Student: What chemical problem does this site on ribosomal protein bL9, from an unclassified Bacteroidota, pose for an antibody Fv?

The target is: MKVILKQDIANLGFANDLIEVKSGYARNFLIPQGIAIQGTEQNIKILNEVLKQKSHKAEKIKNDAKAIAASLEAVSLKIGAKTGTSGKIFGSVNAMQIADALKEQANIEIDRKKIVVDGDNIKEVGEFIATVNLHREVKAEIKFEVVGE

The starting Fv is: VH: QVQLQESGPGLVKPSETLSLTCTVSGGSMSGDPWSWIRQPPGKGLEWIGYIDFNGNAKYNPSLKSRVTISVDTAKNQFSLNLNSVTAADTAVYYCARGMVIIATPGGKPGLDDVWGQGTPVTVSS VL: DIVMTQSPLSLPVTPGEPASMSCRSSQSLVDSDGTNDLDWYLQKPGQSPQLLIYLASRRASGVSDRFSGSGSGTNFTLKISRVEAEDVGVYYCMQDLELPITFGPGTKVDIK

Here is the predicted structure of the unmutated complex.
Amino acid sequence: MKVILKQDIANLGFANDLIEVKSGYARNFLIPQGIAIQGTEQNIKILNEVLKQKSHKAEKIKNDAKAIAASLEAVSLKIGAKTGTSGKIFGSVNAMQIADALKEQANIEIDRKKIVVDGDNIKEVGEFIATVNLHREVKAEIKFEVVGE
Amino acid sequence: QVQLQESGPGLVKPSETLSLTCTVSGGSMSGDPWSWIRQPPGKGLEWIGYIDFNGNAKYNPSLKSRVTISVDTAKNQFSLNLNSVTAADTAVYYCARGMVIIATPGGKPGLDDVWGQGTPVTVSS
Amino acid sequence: DIVMTQSPLSLPVTPGEPASMSCRSSQSLVDSDGTNDLDWYLQKPGQSPQLLIYLASRRASGVSDRFSGSGSGTNFTLKISRVEAEDVGVYYCMQDLELPITFGPGTKVDIK
């Protein structure tokens, strides 16, 4: 009997897999528990439509994130900080400053919650990198320079 | 590879409970049903029952009033309790992985039959 | 319960020659998907049973192509094209169309 899994099961497969099992196993365990549904021709057609839609949506989301990452990696930002005579800075560089600089200097809007910067370890003027988590599989690096003001 | 091994006492007194454990090594218990089968001396095979990884069991109606099969996925084990035994329950007891997965999208036909070595149990005073 | 019968109960064989045995069920083993829920097992002397054939005609993993299964409904046949000495043992058919799962009485294959 062909069945379509409704959940991930080790040794059987992943949700939405079409697998073949003995009919007694499907009838006595898998179907009554809602772990699988019978792989009828109708249900296979429905499955194929679900897989097509999920594949297109997931690919579009990932490709959109890649385009934003390319834009971010082409940018070089300048962040102002108060400095003493030795080039050391007062305070820290945070994700909000980087997000504001992206909008002001590159016209790119990024949610500051997606920006990762180790601002407390930026102690002097110089060149640094922040990471933007755009997608589970897509990260970008933003180059920025801390300058005295 | 998945391997099965039965353990438990080889001698049980009449009217007592036979308790056996099957230990699964080399793989996960997920997905497959797990079976107990017995073979009286010089006779054929008798299916006792099977259990899935969620603890849902099915039993031979001839034994259903006396039998319990349970699973402990944390220990990778399943067990058999047979109450109120008589001499008729003397047999070699086998545990086995059910052969139920025929094909998956990964192209691995999953029909490896796996049985334990069997453990002889005698019911005697 | 579905009763399984086998013939012959004892089958003396000569190495190199073909052998054949049959299994019958008290009712059809055809499932709703058109498959026959009939398996064949071999139990060699002193060993646990091992699967040879499932769904009447499909060979299990690692089983020699000397073994073939056929049949449908209530009548099934297992054939060995060329018997080898290691084929000695008891051959059981089994149905899992309906619970309880039931086995035939076995065909004991011995060298003449």

Tutor: Exposed aromatic and aliphatic side chains lie among charged and polar ones, so a binder must cover greasy surface without stranding polar groups. Every structure here, and every gain, loss or lack of change, is a computational estimate rather than a measurement. H: and L: mark heavy and light chain residues, numbered sequentially along each chain; unprefixed residues are the target's. The baseline is the best design so far.

Student: The first mutant combines H:p.Thr104Ile and L:p.Leu99Arg. H:Thr104 grazes Leu12 and Ile19, while L:Leu99 rests against Asn28. What happens?

Tutor: Predicted affinity decreases sharply, and no reliable pose emerges. The new arginine might be repelled by Arg27, but either mutation could be responsible.

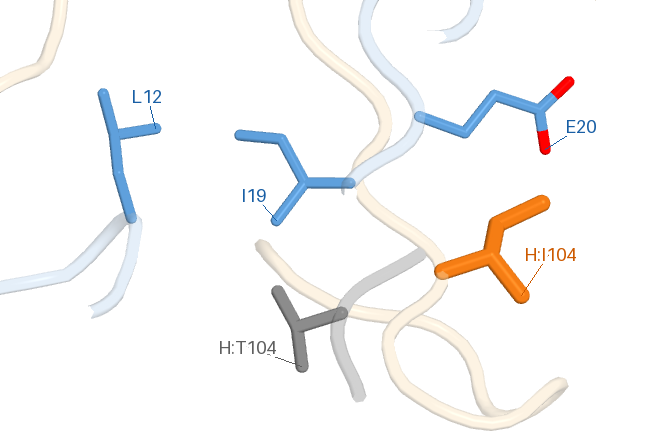
H:p.Thr104Ile overlaid on the baseline pose near Leu12, Ile19 and Glu20, with the old side chain gray, the new orange and target residues blue. The close-ups each come from a single predicted structure, whose polar contacts are dashed; a bond that most other predictions lack is treated as absent in the text.

Student: H:Asn56, in CDR-H2, touches Phe29 and hydrogen-bonds to Gln33. What about H:p.Asn56Val?

Tutor: The modelled interface improves, making this the baseline. Valine gives up the hydrogen bond but lies against both residues. Nonpolar cover probably suits the exposed Phe29 ring better than an amide does.

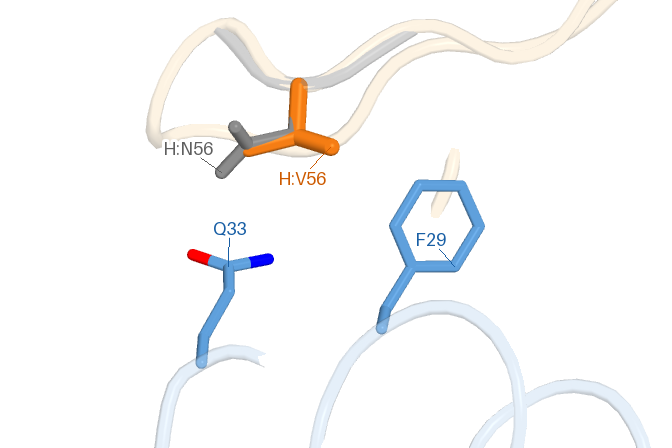
H:p.Asn56Val beside Phe29 and Gln33, with the old binder overlaid on the new pose.

Student: In CDR-H3, H:Val100 pairs its backbone with that of Lys22 and contacts Tyr25. How does H:p.Val100Tyr fare?

Tutor: It is predicted to weaken binding greatly, leaving the pose uncertain. With the backbones so close, there may be no room for a large ring.

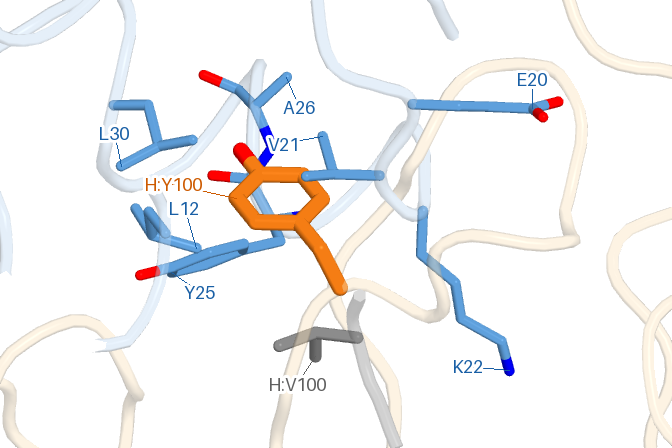
H:p.Val100Tyr overlaid on the baseline pose near Leu12, Val21, Lys22 and Tyr25.

Student: And H:p.Gly26Phe, in CDR-H1? The glycine makes a backbone hydrogen bond with Gly119, outside the main site.

Tutor: That is predicted to be neutral, and the baseline stays. Phenylalanine finds no lasting contact, suggesting that this position contributes little.

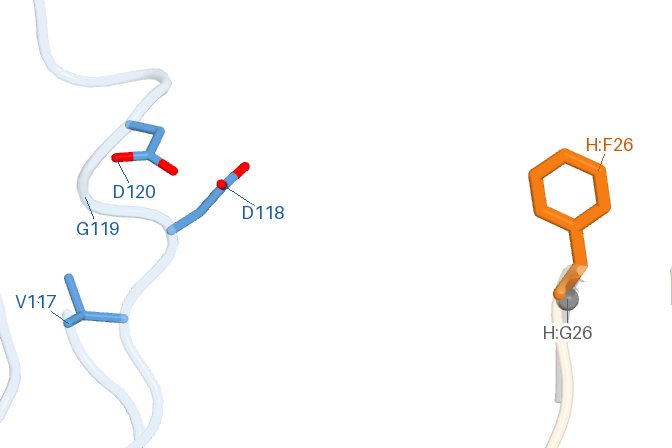
H:p.Gly26Phe near Val117, Asp118, Gly119 and Asp120.

Student: L:Asp39, in CDR-L1, forms a salt bridge with Lys22. What does L:p.Asp39Ile do?

Tutor: The modelled interface deteriorates severely, with no dependable pose. Isoleucine cannot compensate the lysine's charge, which is probably costly once the binder shields it from water.

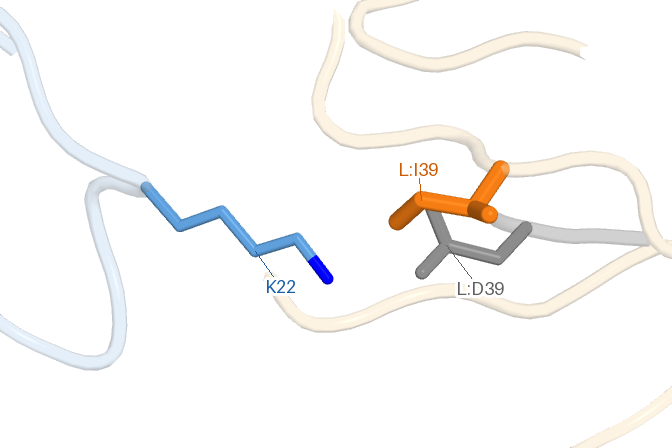
L:p.Asp39Ile beside Lys22.

Student: Next, H:p.Val56Asn restores asparagine where valine covers Phe29 and Gln33, and L:p.Thr35Tyr replaces a residue that just brushes Ser23.

Tutor: Predicted affinity decreases. The Gln33 hydrogen bond returns, and L:Tyr35 touches and hydrogen-bonds to Glu20, but L:Asp31 loses its salt bridge with Arg27. The reversion undoes an earlier gain and may explain the decline; the tyrosine's own effect is unclear.

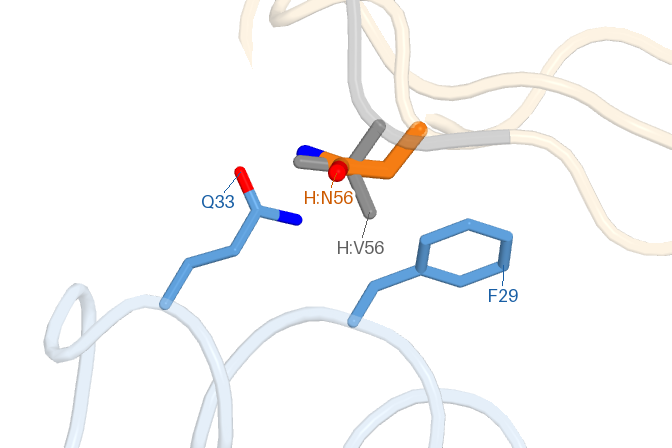
H:p.Val56Asn beside Phe29 and Gln33.

Student: Back at the salt bridge between L:Asp39 and Lys22, what about L:p.Asp39His?

Tutor: It is predicted to be strongly deleterious, again without a trustworthy pose. Histidine is polar, but bulkier and not negatively charged. Both replacements point to a need for the carboxylate.

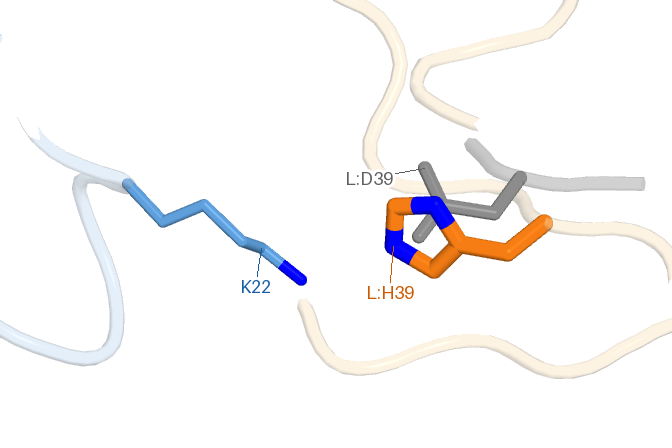
L:p.Asp39His beside Lys22.

Student: H:p.Val100Pro alters the valine that meets the Lys22 backbone and Tyr25. What follows?

Tutor: The modelled interaction gets weaker. Proline keeps both contacts, so they do not explain the decline. Its ring may constrain the loop unfavorably.

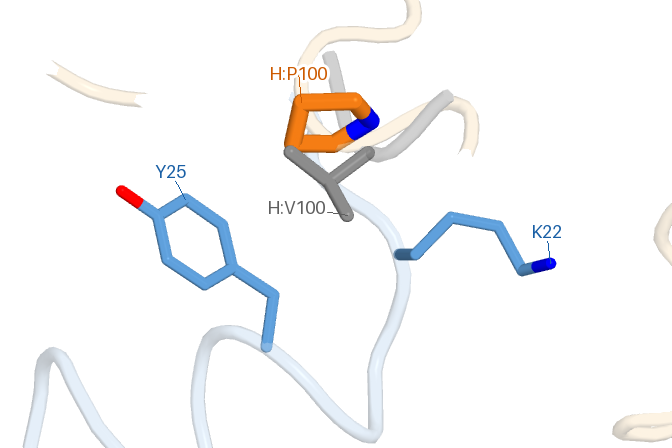
H:p.Val100Pro beside Lys22 and Tyr25.

Student: L:Asp31, in CDR-L1, has a salt bridge with Arg27. What is the effect of L:p.Asp31Phe?

Tutor: It is predicted to strengthen binding and joins the baseline. The ring lies against Met1, Ser23 and Arg27; elsewhere, H:Val100 gains contact with Lys22, H:Leu111 with Asn11, and H:Lys58 with Asn28. An aromatic face suits methionine and arginine, and this broader contact plausibly outweighs the ion pair.

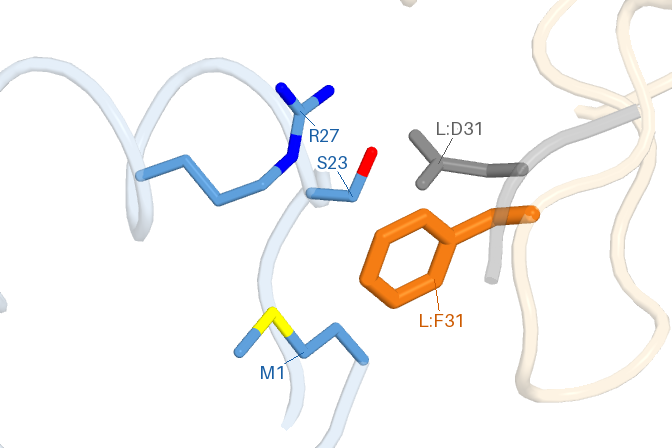
L:p.Asp31Phe among Met1, Ser23 and Arg27.

Student: H:Asn54, in CDR-H2, hydrogen-bonds to Gln33. How about H:p.Asn54Glu?

Tutor: Predicted affinity decreases. Glutamate only skims Gln7 and Gln33, and H:Tyr50 loses its hydrogen bond to Asn28. The longer, charged side chain seems a poorer fit than the short amide.

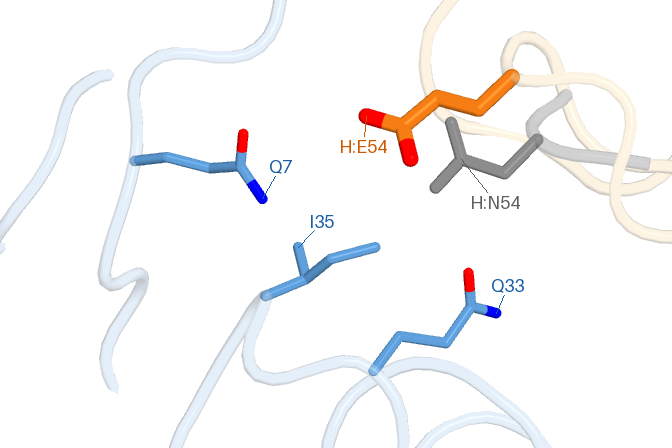
H:p.Asn54Glu near Gln7, Gln33 and Ile35.

Student: Now H:p.Lys58Arg comes with H:p.Leu111Gln. The lysine lies along Asn28 and Phe29, and the leucine against Asn11.

Tutor: The modelled interface deteriorates markedly. Arginine still touches Phe29 and hydrogen-bonds to the Asn28 backbone, but glutamine makes no stable contact. Hydrogen bonds from H:Gly31 to Tyr25, H:Tyr50 to Asn28 and H:Asp52 to Gln33 vanish. The heavy chain may have shifted, though neither mutation can be singled out.

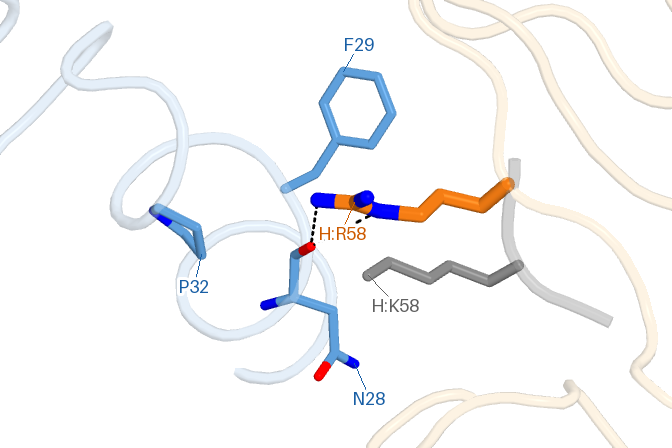
H:p.Lys58Arg near Asn28, Phe29 and Pro32.

Student: H:Pro33, in CDR-H1, sits against Tyr25 and Phe29. What does H:p.Pro33Ala bring?

Tutor: The modelled interaction gets weaker. Alanine still reaches both rings, but H:Val100 and L:Leu55 lose their packing against Lys22, and H:Leu111 leaves Asn11. Proline's larger surface and rigidity probably help seat the loops.

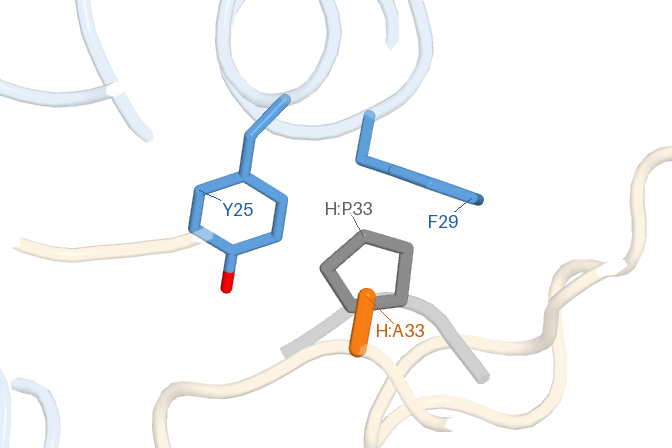
H:p.Pro33Ala beside Tyr25 and Phe29.

Student: And H:p.Tyr50Val, in CDR-H2, where tyrosine hydrogen-bonds to Asn28 and touches Phe29?

Tutor: That is predicted to be deleterious. Valine keeps the Phe29 contact but cannot bond to Asn28, and H:Val100 loses its backbone bond to Lys22. The larger ring may support neighboring contacts too.

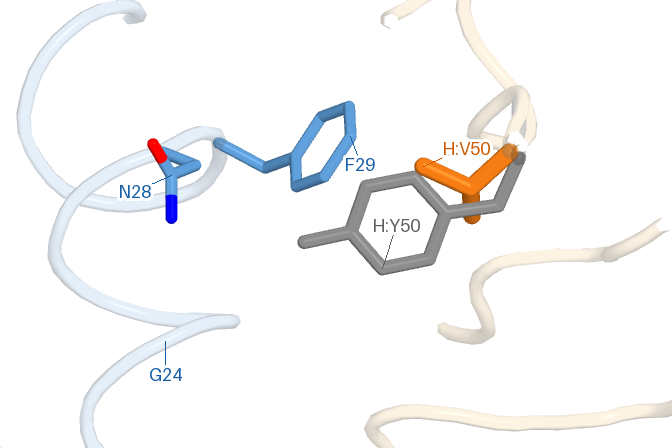
H:p.Tyr50Val near Gly24, Asn28 and Phe29.

Student: H:p.Asp32His is paired with H:p.Phe53Trp. The aspartate hardly reaches Asn11 and Tyr25, while the phenylalanine contacts Ile9 and Ile35.

Tutor: Predicted affinity increases, and both are carried forward. Histidine settles against Asn11, and tryptophan keeps both isoleucine contacts. Fuller coverage of this patch is a likely reason, but the credit cannot be divided.

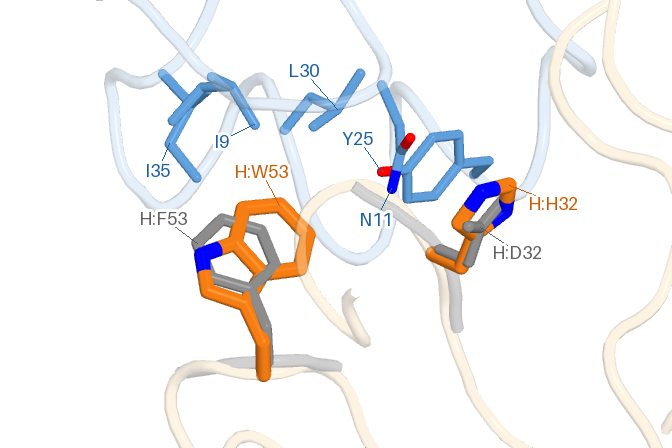
H:p.Phe53Trp and H:p.Asp32His near Ile9, Asn11, Tyr25, Leu30 and Ile35.

Student: What about H:p.Val100Ile with L:p.Asp96Tyr? Both old residues touch Lys22, valine with a backbone bond and aspartate with a salt bridge, and valine also contacts Tyr25.

Tutor: The pair is predicted to weaken binding drastically, and no credible pose remains. Removing a carboxylate from Lys22 echoes the L:Asp39 mutants, but crowding by either larger side chain could also contribute.

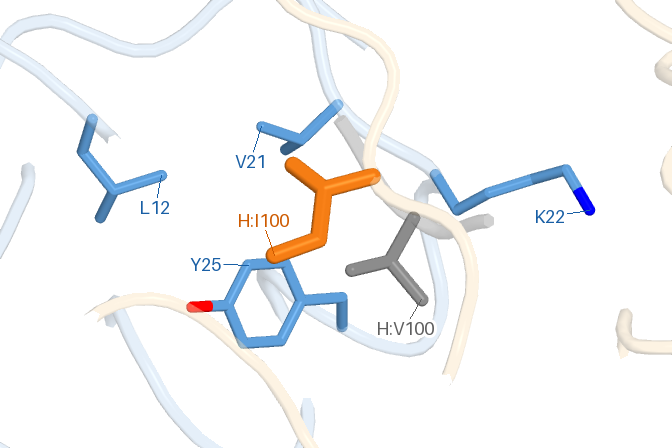
H:p.Val100Ile overlaid on the baseline pose near Leu12, Val21, Lys22 and Tyr25.

Student: Which design comes out best overall?

Tutor: The one carrying H:p.Asn56Val, L:p.Asp31Phe, H:p.Asp32His and H:p.Phe53Trp. Its modelled interface is confidently placed and improves greatly on the start.

Its sequence is: VH: QVQLQESGPGLVKPSETLSLTCTVSGGSMSGHPWSWIRQPPGKGLEWIGYIDWNGVAKYNPSLKSRVTISVDTAKNQFSLNLNSVTAADTAVYYCARGMVIIATPGGKPGLDDVWGQGTPVTVSS VL: DIVMTQSPLSLPVTPGEPASMSCRSSQSLVFSDGTNDLDWYLQKPGQSPQLLIYLASRRASGVSDRFSGSGSGTNFTLKISRVEAEDVGVYYCMQDLELPITFGPGTKVDIK

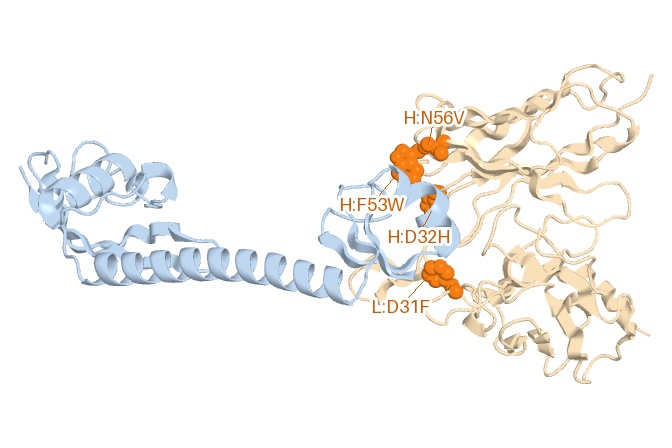
The final complex, with the target pale blue, the binder pale orange and side chains that differ from the start as orange spheres.

Student: So what does this target want from a binder?

Tutor: The predictions favor an acidic setting for Lys22, supplied by L:Asp39 and L:Asp96, with the clearest evidence for L:Asp39. Beside it, H:Val100, H:Ile102 and H:Ala103 pair backbones with Lys22 and Glu20, and L:Arg58 forms a salt bridge with Glu20.

Around that polar center, they favor close packing: H:Pro33 on Tyr25 and Phe29, H:Tyr50 and H:Val56 on Phe29, and an aromatic ring at L:31 against Met1 and Arg27. H:Trp53 on Ile9 and Ile35 and H:His32 on Asn11 are favored as a pair. Gln33 suits the short amide of H:Asn54.

They argue against removing the charge at L:39, placing tyrosine or proline at H:100, shrinking H:Pro33 or H:Tyr50, and putting glutamate at H:54. Salt bridges need individual judgment: in these models, the one from L:Asp31 to Arg27 is worth trading for packing, while those to Lys22 are best kept.